# Side-chain swaps in a minibinder against acyl-CoA thioester hydrolase

Target, acyl-CoA thioester hydrolase: MKNIDSSFRVRYAETDQMGVVHHANYPVYLESARITWLDNLGISYKKLEQDGVMLPVYDLQLTYVKPAFFDDIITVKVSLREAPGVKIIFDYKLYNQHDELLTKAATTLIFVDAKTRKPIRCPKPIFDIIMG

Starting binder: DPIEEAAEEALAFIRARAGDDFELEPRDEDGGRVITVTFHRPSPSEFVFRGARRVIVRVRRARDEDGEPAVEATIDIESDELPFPFRLTFYNN

Predicted structure:
Amino acid sequence: MKNIDSSFRVRYAETDQMGVVHHANYPVYLESARITWLDNLGISYKKLEQDGVMLPVYDLQLTYVKPAFFDDIITVKVSLREAPGVKIIFDYKLYNQHDELLTKAATTLIFVDAKTRKPIRCPKPIFDIIMG
Amino acid sequence: DPIEEAAEEALAFIRARAGDDFELEPRDEDGGRVITVTFHRPSPSEFVFRGARRVIVRVRRARDEDGEPAVEATIDIESDELPFPFRLTFYNN
Repeated sequence: MKNIDSSFRVRYAETDQMGVVHHANYPVYLESARITWLDNLGISYKKLEQDGVMLPVYDLQLTYVKPAFFDDIITVKVSLREAPGVKIIFDYKLYNQHDELLTKAATTLIFVDAKTRKPIRCPKPIFDIIMG
Repeated sequence: DPIEEAAEEALAFIRARAGDDFELEPRDEDGGRVITVTFHRPSPSEFVFRGARRVIVRVRRARDEDGEPAVEATIDIESDELPFPFRLTFYNN
């Protein structure tokens, strides 16, 4: 199981009048962390596109535990839930600079043939990289 | 009212990501709220709302993934850009 973390500082534009991060930003944080996870394995969305594969999000679940504030440093811990098949499922935990859990999340993505728009199993080259 | 607060939060989320060029059809359902959001034109949003025409917000009392009481807000998105509907689920304890 590969655990690849990413961190970022909360920007003022991401917060409300009280300095609290708007919930609408969390899906963006998850996407960025997932892209980083894949990039570290050599799997970019550009490479997926070149191979005729789309990886759309099918489901996203967020559970808010504690708010994040302006100027916090948030670490997103990304892990793979299980070996990919037609679906690939990522689990996320977001922590602040004090190691306090802020948010738990999960995304389910589906491998899709770009031409037919039909679900497919994770292509073997990608499967081997993820599981390697 | 936690139901109304969660519904307003879900609508704020939609406005932030997809804009506000839509109509709302709210209704109460079994102590919760259902809001149908119909966009006048496909949303130009980059994120999960790209190409969305209709979004259904459902807010109810529920239990989160750990079994704790929570208010659940789900946002079901129908989009011409996706091969299947997309769902967002938020739990507020």

All structures and outcomes here are computed, not measured.

## Contacts around the target's Pro27, His23 and Pro56

Trial 1 makes the swap F47D in a binder loop, where Phe47 rests against the target's Pro27. The predicted verdict for binding is no change, and the starting design remains the running best. Asp47 makes no lasting contact, and the binder's Pro83 leaves the target's Pro56, so both contacts appear dispensable here.

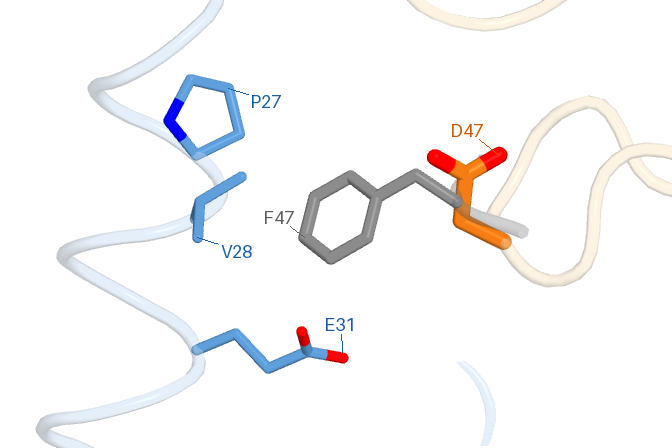
F47D beside the target's Pro27, Val28 and Glu31, with the old side chain gray, the new one orange and target residues blue. The close-ups each come from a single predicted structure, whose polar contacts are dashed; a bond that most other predictions lack is treated as absent in the text.

Trial 2 combines R17N, F47Y and F84N. The binder's helical Arg17 touches the target's Ala24, Phe47 touches Pro27, and the loop residue Phe84 lies against Pro56, Tyr58 and Ile110. The predicted effect on binding is a large reduction. No reliable pose emerges. A small polar asparagine plausibly suits the nonpolar patch under Phe84 poorly, but that swap is not isolated.

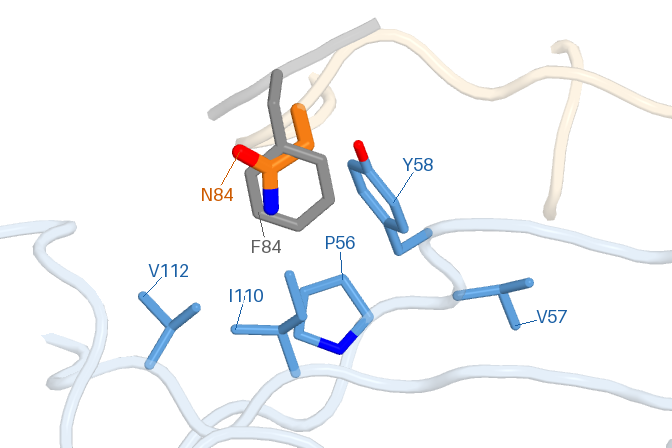
F84N, overlaid on the running best's pose, with the target's Pro56, Tyr58 and Ile110.

Trial 3 introduces E9D, E65N and P85R. The binder's Glu9, in the first helix, contacts and hydrogen-bonds to the target's His23. In the binder's loops, Glu65 forms a salt bridge with the target's Lys104, and Pro85 grazes Tyr58. The variant is a weaker predicted binder than the running best. Its placement is uncertain, and the loss cannot be assigned to one swap.

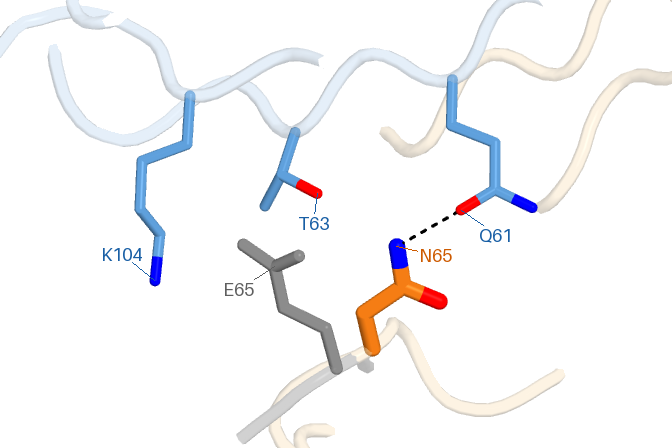
E65N with the target's Gln61, Thr63 and Lys104.

Trial 4 tests E9T alone, replacing the glutamate bonded to the target's His23. The swap seems to hurt predicted binding. The pose is again unreliable, but threonine probably lacks the reach and charge that let glutamate engage the histidine.

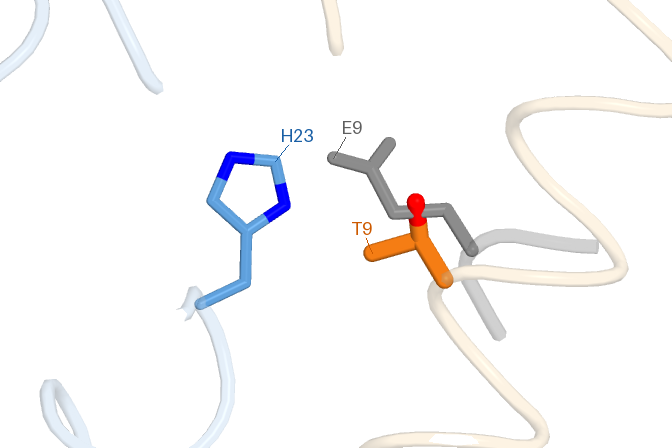
E9T with the target's His23.

Trial 5 combines D28E, F47H and F84N. The binder's Asp28, in its first strand, has no lasting target contact, while Phe47 meets the target's Pro27 and Phe84 covers Pro56, Tyr58 and Ile110. The computed verdict is a large impairment, with no dependable pose. F84N is shared with trial 2, which makes it the likeliest cause, though unproven.

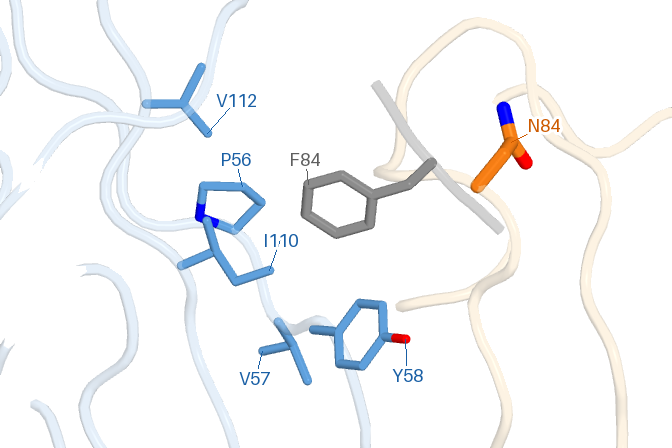
F84N, overlaid on the running best's pose, near the target's Pro56, Tyr58 and Ile110.

## The paired strands and surrounding positions

Trial 6 makes F86L in the binder's fifth strand, which pairs backbone to backbone with a target strand. Phe86 lies across the target's Val57, Tyr58, Asp59 and Leu60. The predicted effect is a large improvement, and the variant becomes the running best.

Leu86 touches only Val57 and Tyr58. The binder's Arg87 gains a backbone hydrogen bond with the target's Tyr58, Glu65 bonds to Thr63, and Phe90 reaches Pro27. The binder's Phe13 and Arg17 release the target's His23 and Ala24, respectively. Leucine may let the strands pair more fully than phenylalanine does in this setting.

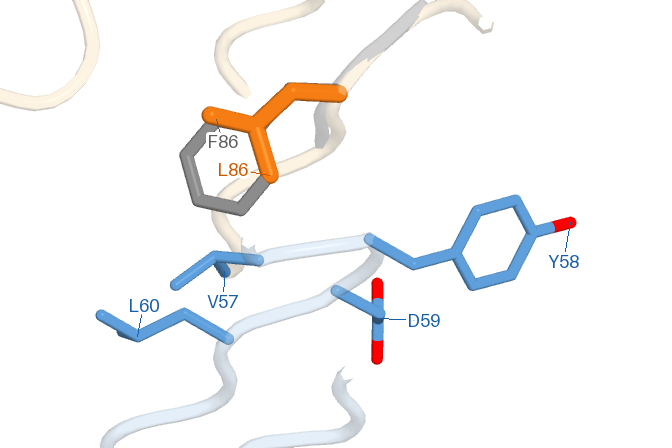
F86L with the target's Val57, Tyr58, Asp59 and Leu60.

Trial 7 introduces E72R in the binder's fourth strand, where Glu72 has no steady target contact. The variant is a much weaker predicted binder. Arg72 also stays clear of the target, while the binder's Arg17 regains Ala24 and Phe90 loses Pro27. These shifts do not explain so large a loss, and the charge reversal may act within the binder.

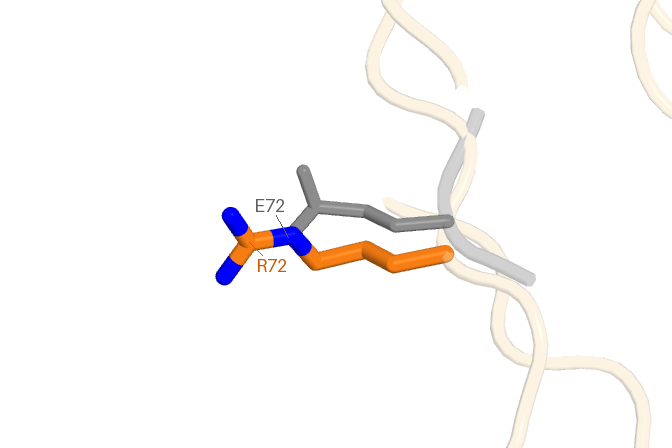
E72R, with no target residue close enough to draw.

Trial 8 combines R41E, V55L and L86Y. The binder's Arg41, in a loop, and Val55, in the third strand, have no lasting target contacts, while Leu86 touches the target's Val57 and Tyr58. The set seems to hurt predicted binding severely. Without a trustworthy pose, the contacts cannot identify the cause.

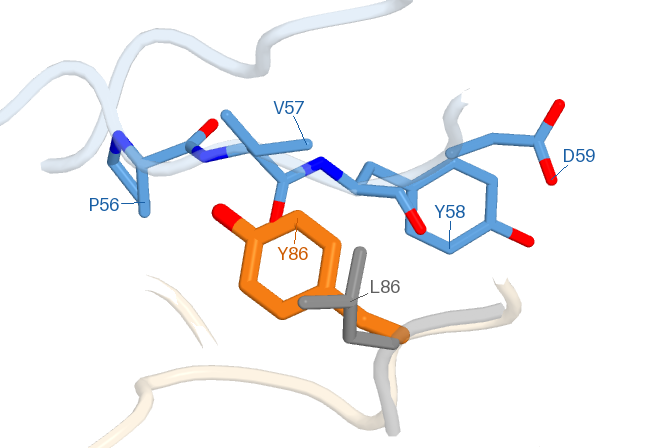
L86Y, overlaid on the running best's pose, with the target's Pro56 through Asp59.

Trial 9 makes F13L in the binder's first helix, where Phe13 meets the target's Ala24 and Pro27. The predicted verdict is no change, and the swap is not kept. Leu13 retains only Ala24, and the binder's Phe90 also leaves Pro27. The binder's Arg17 gains hydrogen bonds to the target's Asn25 and the Ala24 backbone, which may offset the lost packing.

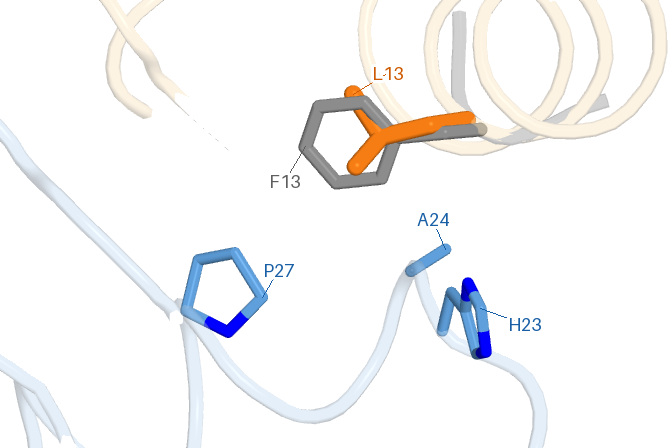
F13L with the target's His23, Ala24 and Pro27.

Trial 10 introduces Y91G near the end of the binder's pairing strand. Tyr91 lies against the target's Gln61 and Thr63, and its backbone bonds to Leu62 and Tyr64. The computed effect on binding is a large reduction, and no reliable pose is found. Glycine can form the same backbone bonds, so the likely causes are the missing side chain and a more flexible strand.

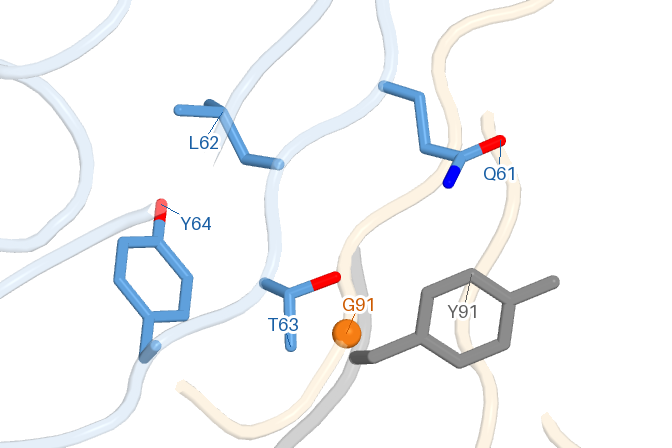
Y91G, overlaid on the running best's pose, with the target's Gln61 through Tyr64.

Trial 11 pairs E72R with L86Y. The binder's Glu72 is out of contact, and Leu86 rests on the target's Val57 and Tyr58. The variant is a much weaker predicted binder, with an uncertain pose. E72R alone causes a large loss, so this trial says little about tyrosine at position 86.

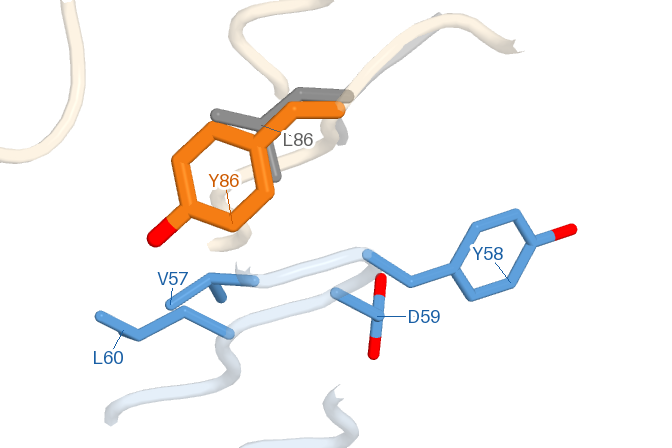
L86Y with the target's Val57 through Leu60.

Trial 12 combines F84Y, L88H and Y91L. The binder's Phe84 covers the target's Pro56, Tyr58 and Ile110, Leu88 touches Leu60, and Tyr91 lies over Gln61 and Thr63. These swaps seem to hurt predicted binding greatly, and the pose is unreliable. Added polarity at nonpolar contacts or the loss of the Tyr91 ring could each contribute.

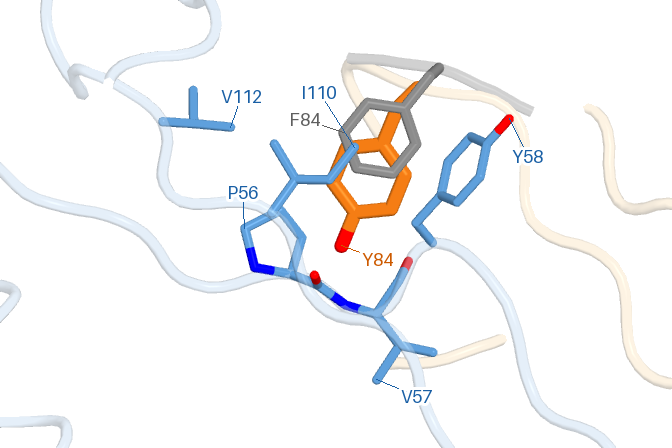
F84Y, overlaid on the running best's pose, with the target's Pro56, Tyr58 and Ile110.

## Positions facing the target's Val57 and Tyr58

Trial 13 introduces A10L, V55L and L86Y. The binder's helical Ala10 and strand residue Val55 have no steady target contacts, and Leu86 meets the target's Val57 and Tyr58. The predicted verdict is a large improvement, and all three swaps enter the running best.

Tyr86 touches only Tyr58, neither new leucine engages the target, and the binder's Pro83 gains contact with the target's Arg117. Trial 8 differs only in carrying R41E instead of A10L, so the contrast points to harm from R41E, help from A10L, or both. Leu10 might improve packing within the binder. Evidently a large ring at position 86 can be accommodated.

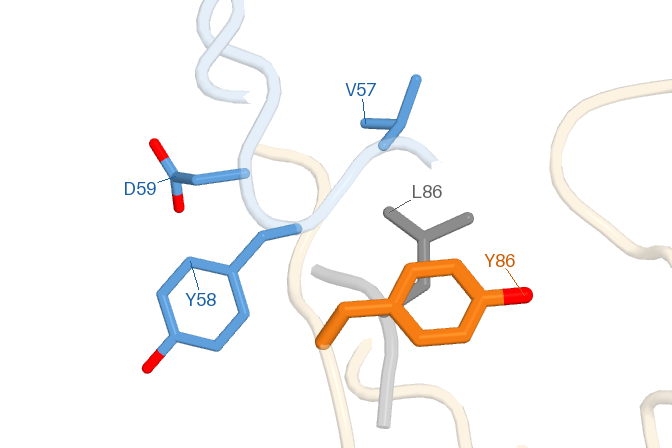
L86Y with the target's Val57, Tyr58 and Asp59.

Trial 14 pairs E46K with Y86T. The binder's loop residue Glu46 has no lasting target contact, and Tyr86 lies against the target's Tyr58. The predicted effect is an improvement, and both swaps are carried forward.

Thr86 touches Val57 and Tyr58 and hydrogen-bonds to the Val57 backbone, while the binder's Pro83 reaches the target's Pro119. Lys46 remains out of contact. Threonine favors strands and offers both a methyl group and a hydroxyl, which plausibly suits this site, though its effect is not separated from that of E46K.

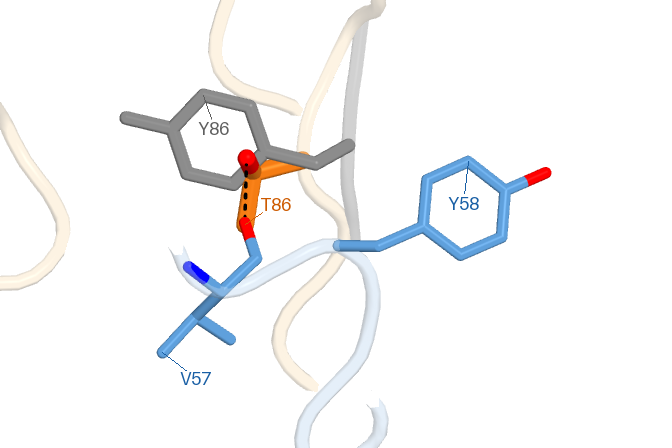
Y86T with the target's Val57 and Tyr58.

Trial 15 combines E9D, T86R and R87G. The binder's Glu9 bonds to the target's His23, Thr86 engages Val57 and Tyr58, and Arg87 pairs through its backbone with Tyr58 and Leu60. The variant is a weaker predicted binder than the running best.

Asp9 only brushes His23, and Arg86 keeps Tyr58 but loses Val57, while Gly87 retains the backbone pairing. The binder's Pro83 leaves the target's Val112 and Pro119, Phe84 trades Pro56 for Pro119, and Phe90 gains Leu60. The lost hydrogen bonds at positions 9 and 86 may contribute, but no swap is isolated.

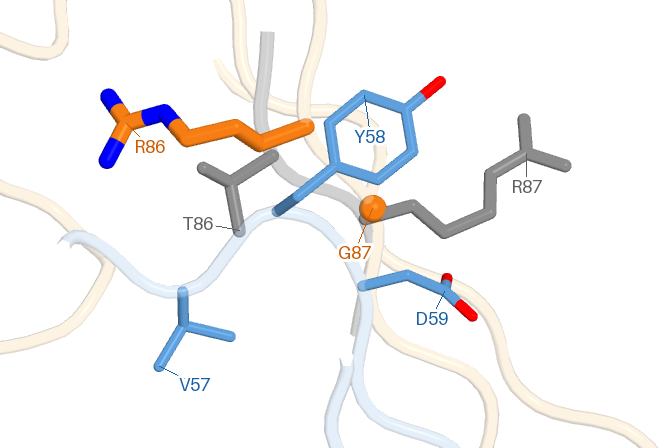
R87G and T86R with the target's Val57, Tyr58 and Asp59.

## The loop beside the target's Lys104

Trial 16 makes E65Q. The binder's Glu65 hydrogen-bonds to the target's Gln61 and Thr63 and forms a salt bridge with Lys104. The swap seems not to matter for predicted binding and is not kept. Gln65 preserves the hydrogen bonds without the salt bridge. The charge appears dispensable, perhaps because the binder's Asp66 also pairs with Lys104.

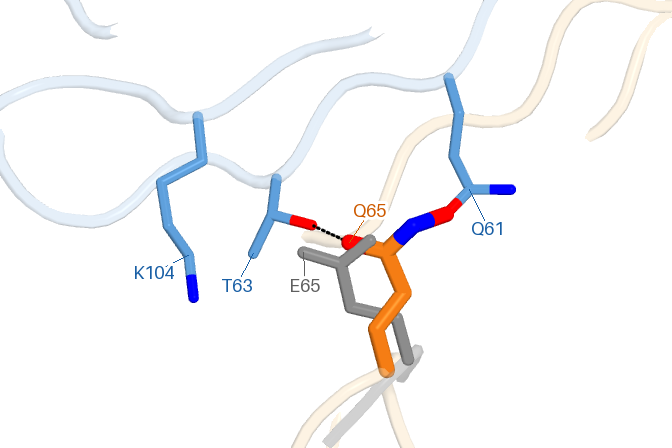
E65Q with the target's Gln61, Thr63 and Lys104.

## The interface as a whole

The best design comes from trial 14 and carries A10L, E46K, V55L and F86T relative to the start. It is predicted to bind far better than the starting design, with a confidently modelled interface.

Final binder: DPIEEAAEELLAFIRARAGDDFELEPRDEDGGRVITVTFHRPSPSKFVFRGARRLIVRVRRARDEDGEPAVEATIDIESDELPFPTRLTFYNN

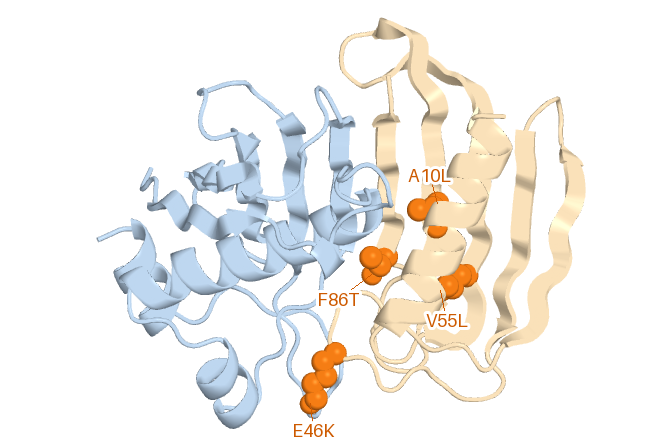
The final complex, with the target pale blue, the binder pale orange and side chains that differ from the start as orange spheres.

The predictions favor a binder strand that pairs with the target from Tyr58 to Tyr64, through the backbone of binder residues 87, 89 and 91. Tyrosine at binder position 91 is strongly preferred to glycine. At position 86, leucine is preferred to phenylalanine, and the best design uses threonine, which both packs and bonds to the target's Val57 backbone. Nonpolar Phe84 and Leu88 are worth retaining over the target's Pro56, Tyr58, Ile110 and Leu60, although that evidence comes from combined swaps.

The target's His23 appears to want the long acidic side chain of the binder's Glu9. Binder positions 13 and 47 are more tolerant, and position 65 accepts a neutral hydrogen-bonding side chain. The predictions argue against shortening Glu9, placing glycine at 91 or introducing E72R, and more tentatively against asparagine at 84 and R41E. Positions that never touch the target therefore also need care.